Interviewer: The target is the DUF6174 domain-containing protein from Leptothrix ochracea.

Target sequence: MKPIHGWAFSTLLFLLTSCGGSAAPAVPPTTWPAVTDRASAGARWAALGIRSYRFTLHTTCFCLPEEDIVITVQSGSMVSAIYALSGQAVPASRVSTLVATSVEGLLALIDSAAARPAAVLNVTYHPSLGYPQSMYIDWVQNMADDEFGYTVVNLTML

Starting binder: QYYYEIILSNYPDNEEAPDYRIEDAELKKEEIKDVVKELFGKDRVSDVEVLQLSEDEFAVLLVLDGKPYIVHVRRKKV

In silico complex, binder last:
Amino acid sequence: MKPIHGWAFSTLLFLLTSCGGSAAPAVPPTTWPAVTDRASAGARWAALGIRSYRFTLHTTCFCLPEEDIVITVQSGSMVSAIYALSGQAVPASRVSTLVATSVEGLLALIDSAAARPAAVLNVTYHPSLGYPQSMYIDWVQNMADDEFGYTVVNLTML
Amino acid sequence: QYYYEIILSNYPDNEEAPDYRIEDAELKKEEIKDVVKELFGKDRVSDVEVLQLSEDEFAVLLVLDGKPYIVHVRRKKV
């Protein structure tokens, strides 16, 4: 249907279109499901195809204190892990015991926790990128000192 | 001098639409947004968010004709 004299300056009608109501994506992306669970998070991360990035892993536990670890992933593989404050390389023996060295590894950690009947699992996901931002895992409910917190800090794409 | 491969994927089904190609000088993030809007039609596209995935790659999240898509934009040297 043709506009009936777009130049007729139907100013009231143009208030709807020309009023600079440039909230013209007036509808938030409601057809985009929010990233709220493991399935939608994994689908979002996979669809974006992010293969090179850097993030900081912060761990909270009843364990010996350790600096946050900065992990760099290139082309889908970890290429470095360094301690955030000292800047020293994480020893290879410690790298082999990290809970994850990539976002895909964190998603797999979540799957492992979810598969255990006694485990408690709470996760928040980045709403646009789908990576896990914070994770609380109690591997054996009602057993002290089996709770772990993991936080992804400063994830940047490379 | 660069050219850009533009691939439209229907989210979450990930069905890909035909490739598009443009030649241009180096495009910045904001210019990628404008190019994608022009390519698919300003009246059909809303809720555009551009994510730079690497030096040579962008993902554009948008709603086209009321449906969500991810547009992958890959820069190549001529």

All structures and binding effects here are computer predictions, not laboratory measurements.

What does Ser46Ala/Leu61Glu do to the binder?

Designer: It is predicted to impair binding, leaving no reliable pose. Ser46 has no stable contact, but Leu61, on strand 5, rests against target Trp32. A charged glutamate probably suits that aromatic surface poorly.

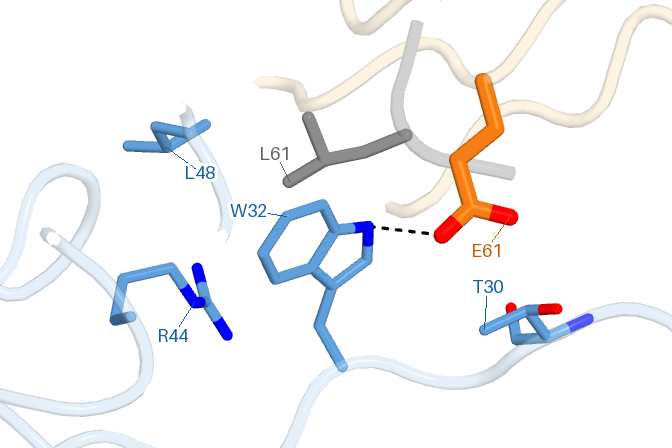
Leu61Glu near target Trp32 and Leu48, with the old side chain gray, the new one orange and target residues blue. In every panel, a dashed line is a polar contact in that particular model; the text follows the consensus of the predictions, so the two can differ.

Interviewer: What about Leu53Glu/Pro68Val?

Designer: The modelled interface holds about level, in a different pose. Position 53, on strand 4, loses target Ile50, while Val68, on strand 6, keeps proline's contact with target Trp32 and adds Ala47 and Leu48. Loss and gain may cancel. The starting binder remains the reference.

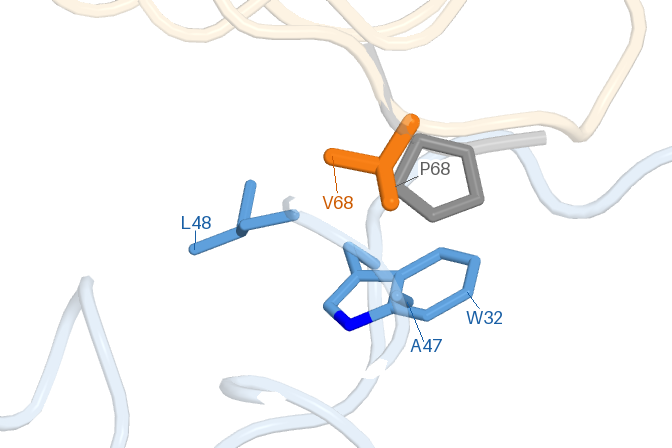
Pro68Val with target Trp32, Ala47 and Leu48.

Interviewer: And Tyr11Val/Leu53Ala?

Designer: Predicted binding is essentially unchanged, so neither is kept. In its loop, valine loses tyrosine's contacts with target Trp32 and Ala47. However, the pose shifts: Ala53 still meets target Ile50 and gains a backbone hydrogen bond with target Arg51, while binder Leu51 reaches target Leu129 and Met157, perhaps compensating.

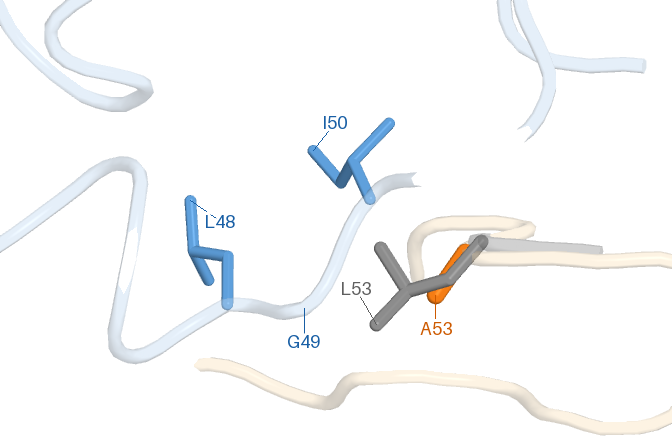
Leu53Ala beside target Leu48, Gly49 and Ile50.

Interviewer: How does Tyr69Trp/Ile70Tyr fare?

Designer: The modelled interface deteriorates, with no dependable placement. Both sit on strand 6, where Tyr69 only grazes target Trp32 but Ile70 nestles against target Trp32, Ala47 and Leu48. Tyrosine may be too bulky for that nonpolar spot.

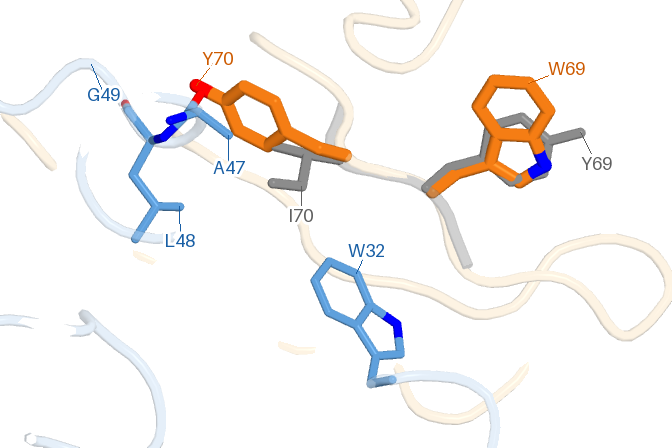
Ile70Tyr/Tyr69Trp overlaid on the earlier pose, near target Trp32, Ala47 and Leu48.

Interviewer: What happens with Asp13Asn/Leu53Lys?

Designer: This is predicted to improve binding greatly, and it becomes the reference. Lys53 keeps leucine's contact with target Ile50 and adds hydrogen bonds to the backbone of target Leu48 and Gly49. Its hydrocarbon stem can pack while its amine reaches carbonyls where a helix ends. As the pose shifts, binder Tyr11 hydrogen-bonds to the backbone of target Arg44, and binder Leu51 and Leu61 gain target Leu129 and Leu48, respectively. Position 13 makes no steady contact either way, so lysine is the likelier contributor, though it is not isolated.

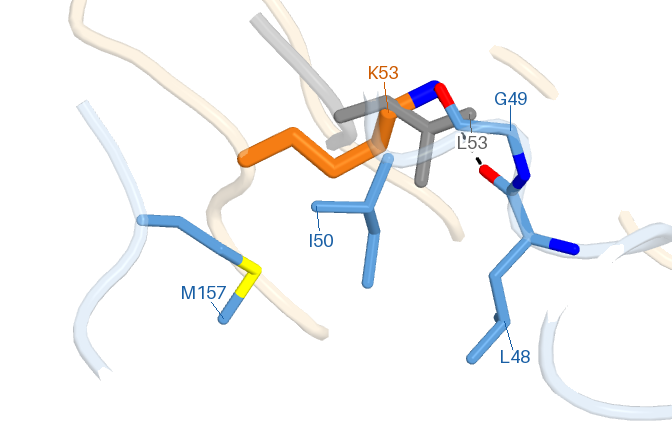
Leu53Lys with target Leu48, Gly49 and Ile50.

Interviewer: From there, Leu51Arg/Pro68Ala?

Designer: Predicted binding is severely impaired, and the pose becomes uncertain. Leu51, on strand 4, lies against target Leu48, Leu129 and Met157, a greasy patch probably unsuited to arginine's charge. Alanine also offers less surface where Pro68 meets target Trp32 and Pro33.

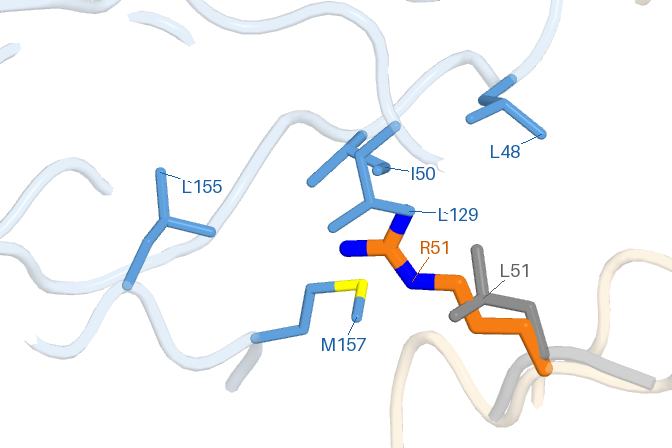
Leu51Arg overlaid on the earlier pose, near target Leu48, Leu129 and Met157.

Interviewer: What about Leu51Phe/Leu62Phe?

Designer: The modelled interface deteriorates. Phe51 keeps target Leu129 and Met157 but trades Leu48 for Ser128. On strand 5, Phe62 loses the backbone hydrogen bond Leu62 makes with target Trp32. Binder His72 gains contacts with target Ala47 and Leu48, but Ile70 slips off the latter. The rings may push the sheet out of position.

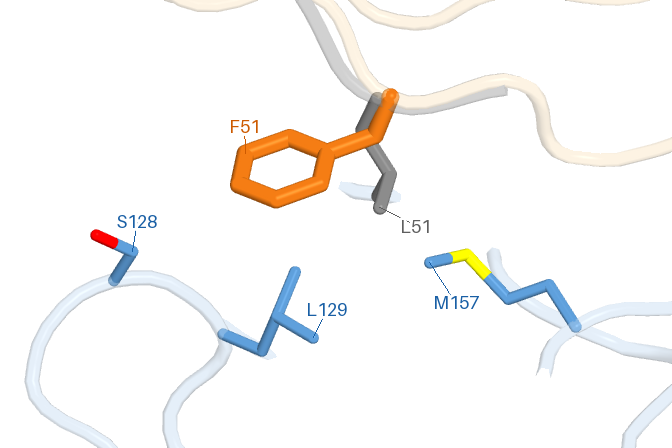
Leu51Phe with target Ser128, Leu129 and Met157.

Interviewer: And Tyr11Met/Gln52Trp?

Designer: That is predicted to impair binding heavily, with no convincing pose. Gln52 merely brushes target Met157, whereas Tyr11 now touches target Trp32, Pro33, Ala43, Arg44 and Ala47 and hydrogen-bonds to Arg44. Methionine lacks its ring and hydroxyl. Still, valine is tolerated there in an earlier design, so Trp52 may share the blame.

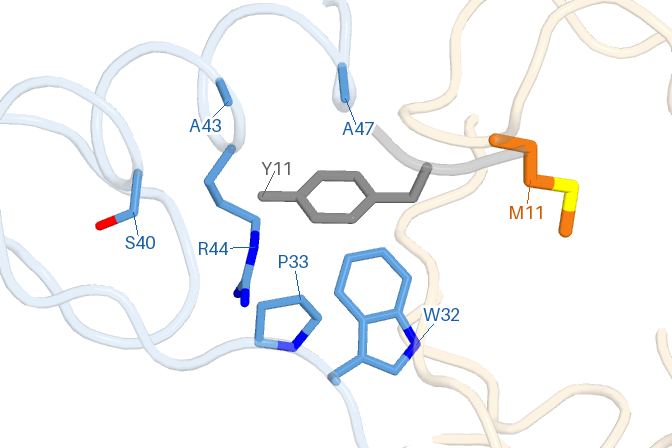
Tyr11Met overlaid on the earlier pose, near target Trp32, Pro33, Arg44 and Ala47.

Interviewer: What does Leu61Gln/Ile70Phe give?

Designer: A large deterioration of the modelled interface, without a settled pose. Both original side chains cover target Trp32 and Leu48. Glutamine brings polarity to this nonpolar core and phenylalanine brings bulk, and either could disrupt it.

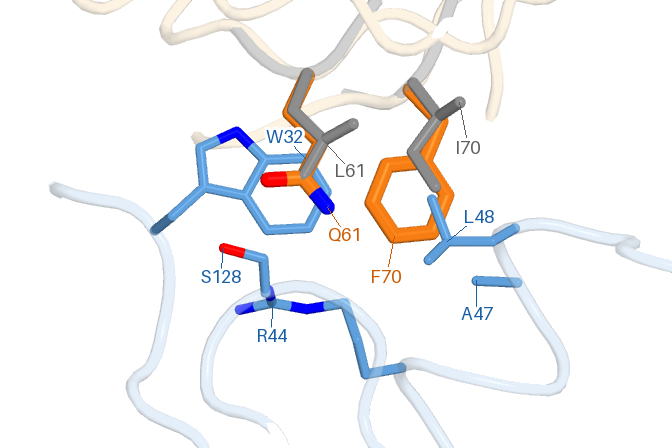
Ile70Phe/Leu61Gln overlaid on the earlier pose, near target Trp32, Ala47 and Leu48.

Interviewer: How about Asp47Glu/Val63Leu?

Designer: The modelled interface improves, making this the reference. On strand 5, Val63 touches target Thr31 and Trp32, and the longer leucine also reaches Thr30, which plausibly helps. Loop residue Glu47 gives up aspartate's faint contact with target Thr31. In the shifted pose, binder His72 meets target Leu48, although Tyr11 loses target Ala43 and its bond to the Arg44 backbone.

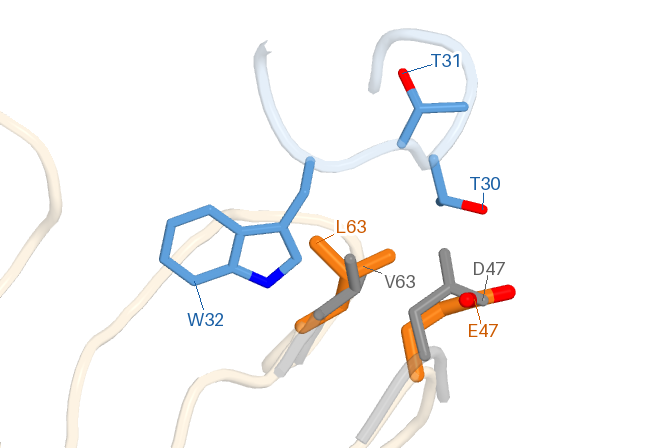
Val63Leu/Asp47Glu with target Thr30, Thr31 and Trp32.

Interviewer: Next, Glu49Ile/Gly66Ala?

Designer: Binding is predicted to be much impaired. Ile49 gains only a glancing contact with target Ser128. Loop residue 66 goes from skimming target Thr30 to skimming Pro28 and Pro29, and binder Tyr11 loses target Pro33. The loop may need a backbone shape that glycine adopts most easily.

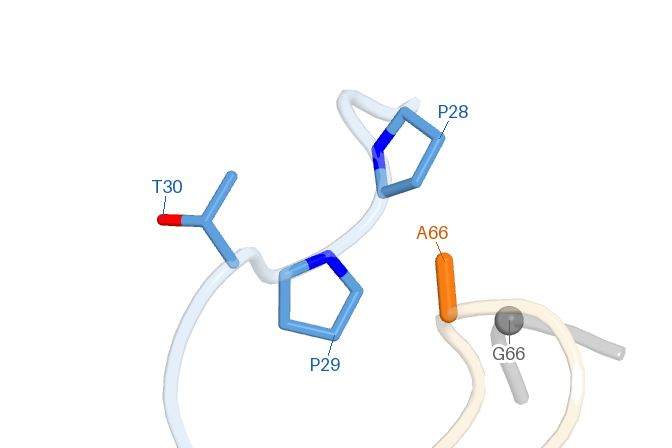
Gly66Ala near target Pro28, Pro29 and Thr30.

Interviewer: And Asp65Tyr/His72Tyr?

Designer: The modelled interface deteriorates sharply, and no trustworthy pose emerges. Asp65, in a loop, has no stable contact, while His72, on strand 6, leans on target Leu48. A larger ring might crowd that helix end.

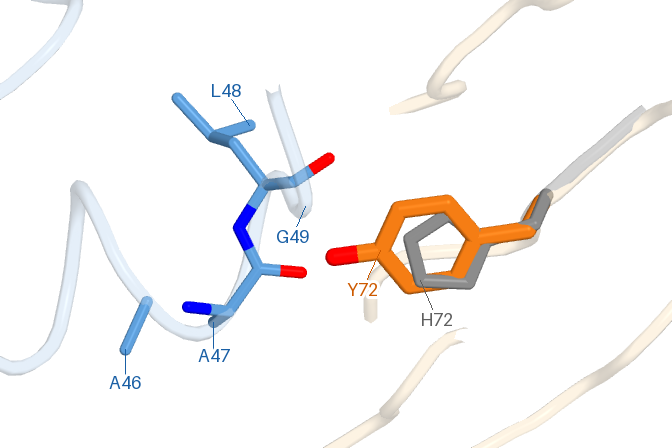
His72Tyr overlaid on the earlier pose, near target Ala47, Leu48 and Gly49.

Interviewer: What comes of Asn14Gly/Glu38Gln?

Designer: It is predicted to improve binding and becomes the reference. Asn14, on strand 2, only brushes target Ala46 and Ala47, and glycine loses even that. Position 38, in the helix, has no steady contact before or after. The pose shifts, but the contacts don't explain the gain.

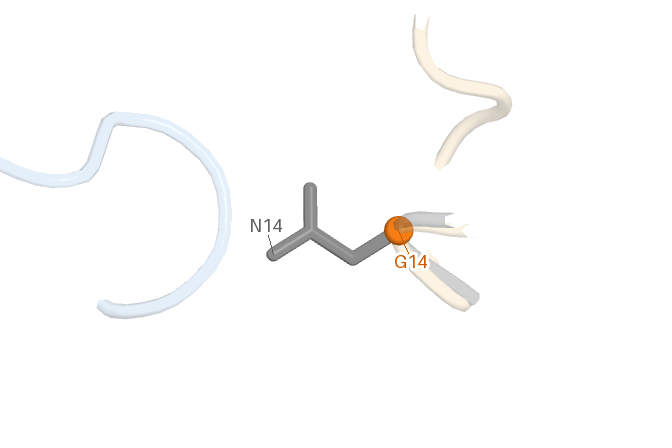
Asn14Gly, with no target residue close enough to draw.

Interviewer: Then Pro12Val/Leu61Met?

Designer: The modelled interface deteriorates markedly. Met61 touches target Trp32 and Leu48 just as leucine does. Val12 loses proline's light contact with target Ala43, and neighboring Tyr11 loses target Pro33. Proline may brace that loop, or methionine may fit less snugly.

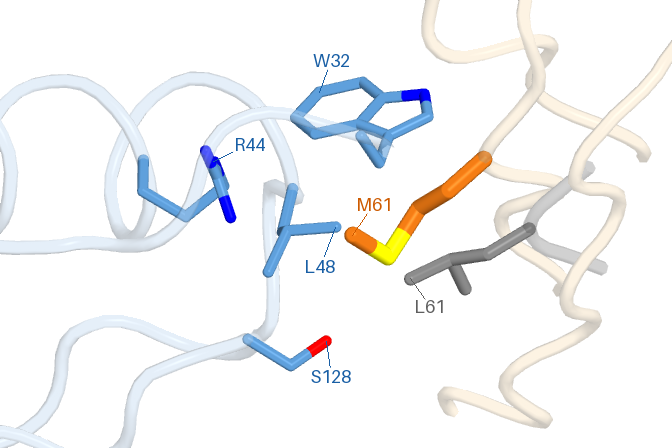
Leu61Met with target Trp32 and Leu48.

Interviewer: What about Tyr3Trp/Ile70Phe?

Designer: This is predicted to impair binding substantially. Position 3, on strand 1, stays clear of the target. Phe70 leaves target Trp32, Ala47 and Leu48 for another surface, including Phe62, Tyr136 and Phe148. That different pose again suggests a ring fits the original site badly.

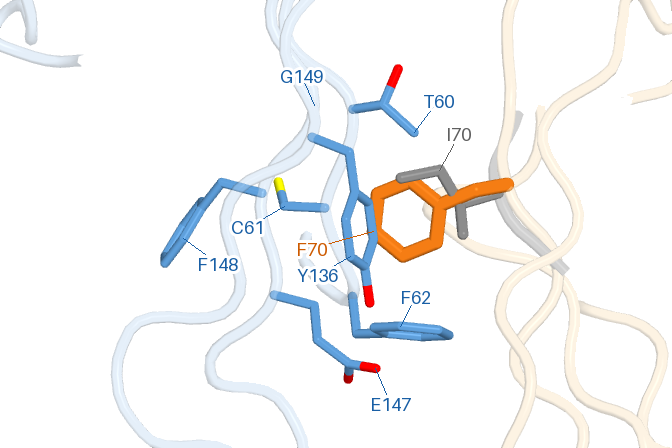
Ile70Phe in the new pose, near target Phe62, Tyr136 and Phe148.

Interviewer: And Tyr20His/Tyr69Leu?

Designer: Predicted binding is considerably impaired. Position 20, on strand 3, has no steady contact, and position 69 just grazes target Trp32 in both designs. Binder Tyr11 loses target Pro33, but the contacts explain little. The tyrosines might support the binder's own fold.

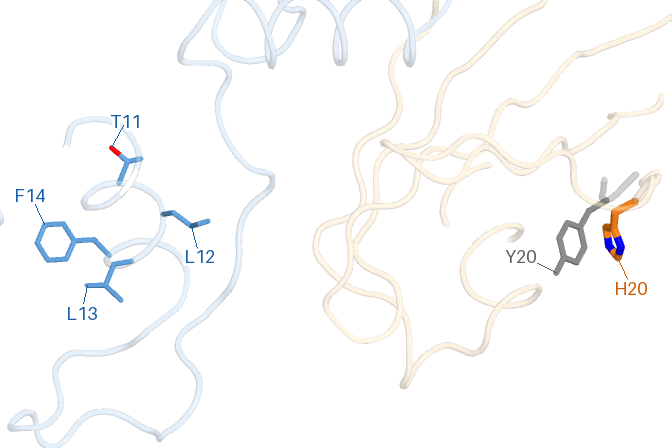
Tyr20His near target Leu12, Leu13 and Phe14.

Interviewer: How does Lys53Ser/Gly66Leu do?

Designer: The modelled interface deteriorates greatly. Serine loses lysine's hydrogen bonds to the backbone of target Leu48 and Gly49, probably being too short, and only skims Ile50 and Met157. Binder Leu51 also loses target Met157. Leu66 gains target Pro29 and binder Glu49 hydrogen-bonds to target Ser128, but these don't compensate, and removing glycine may itself be costly.

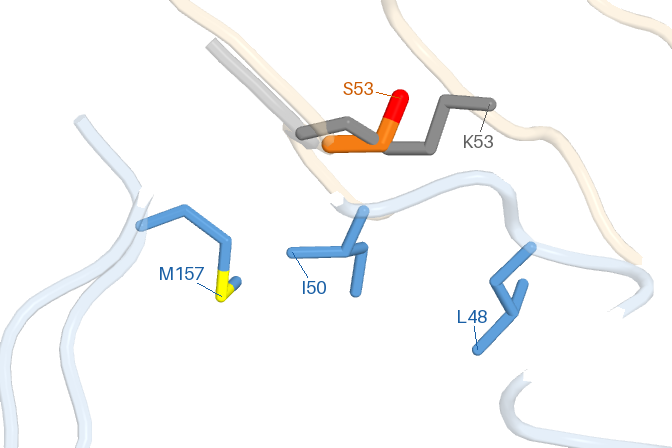
Lys53Ser with target Leu48, Ile50 and Met157.

Interviewer: What about Arg21Leu/Arg44Tyr?

Designer: It is predicted to impair binding strongly. Neither binder position, on strand 3 and in a loop respectively, has a steady target contact before or after. The pose shifts, but the contacts offer no explanation.

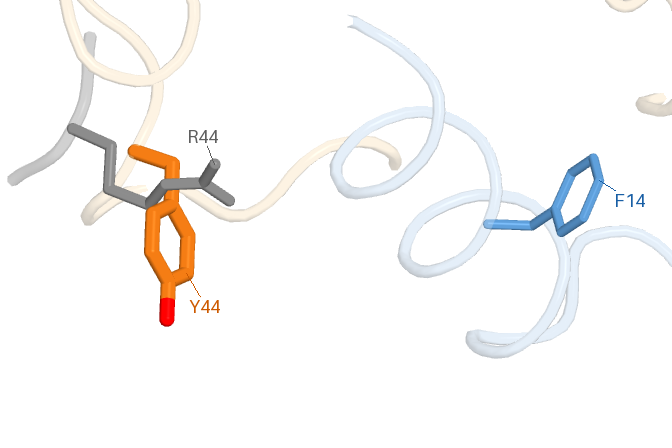
Binder substitution Arg44Tyr near target Phe14.

Interviewer: And Gly66Gln/Ile70Asn?

Designer: The modelled interface deteriorates badly, with no credible pose. Polar asparagine is probably a poor replacement for isoleucine against target Trp32, Ala47 and Leu48, and the loop near target Thr30 again loses its glycine.

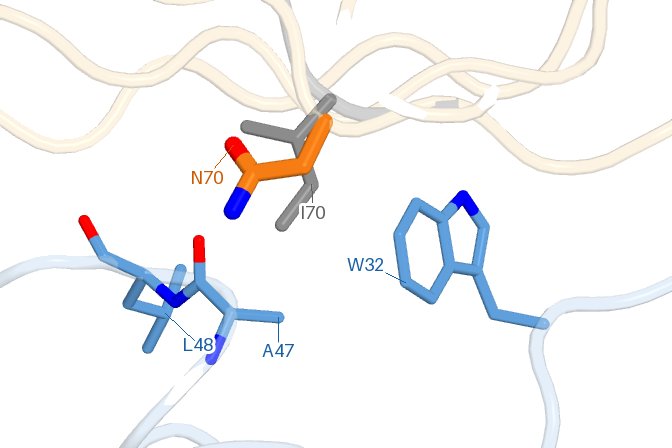
Ile70Asn overlaid on the earlier pose, near target Trp32, Ala47 and Leu48.

Interviewer: Which design is best overall?

Designer: The one carrying Asp13Asn/Asn14Gly/Glu38Gln/Asp47Glu/Leu53Lys/Val63Leu. Its interface is modelled with confidence, and it is predicted to bind far better than the start.

Final binder: QYYYEIILSNYPNGEEAPDYRIEDAELKKEEIKDVVKQLFGKDRVSEVEVLQKSEDEFAVLLLLDGKPYIVHVRRKKV

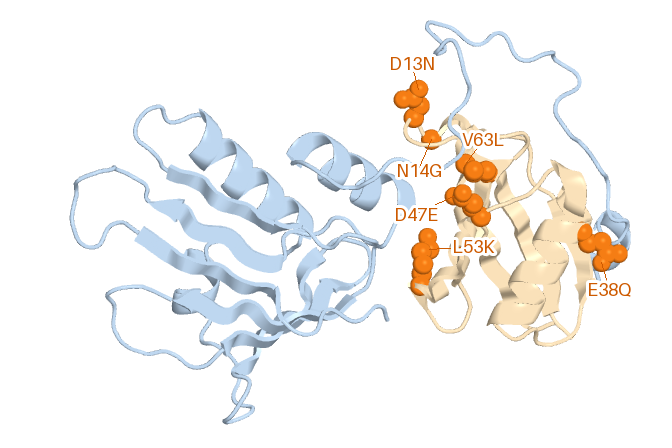
The final complex, with the target pale blue, the binder pale orange and side chains that differ from the start as orange spheres.

Interviewer: What does this target want from a binder?

Designer: The predictions favor medium-sized aliphatic side chains around target Trp32 and Leu48. Binder Leu61 and Ile70 cover both, Leu51 extends the patch to target Leu129 and Met157, and Leu63 reaches target Thr30 and Thr31.

Around that core, they favor Lys53 bonding to the backbone of target Leu48 and Gly49, and Leu62's backbone bond to target Trp32. Binder Tyr11 and Pro68 cover target Trp32 and Pro33, with tyrosine also bonding to target Arg44, while compact His72 meets target Leu48.

They disfavor charged, polar or aromatic replacements in the core and loss of Gly66, and even distant changes can hurt. Because substitutions come in pairs, each preference remains an inference.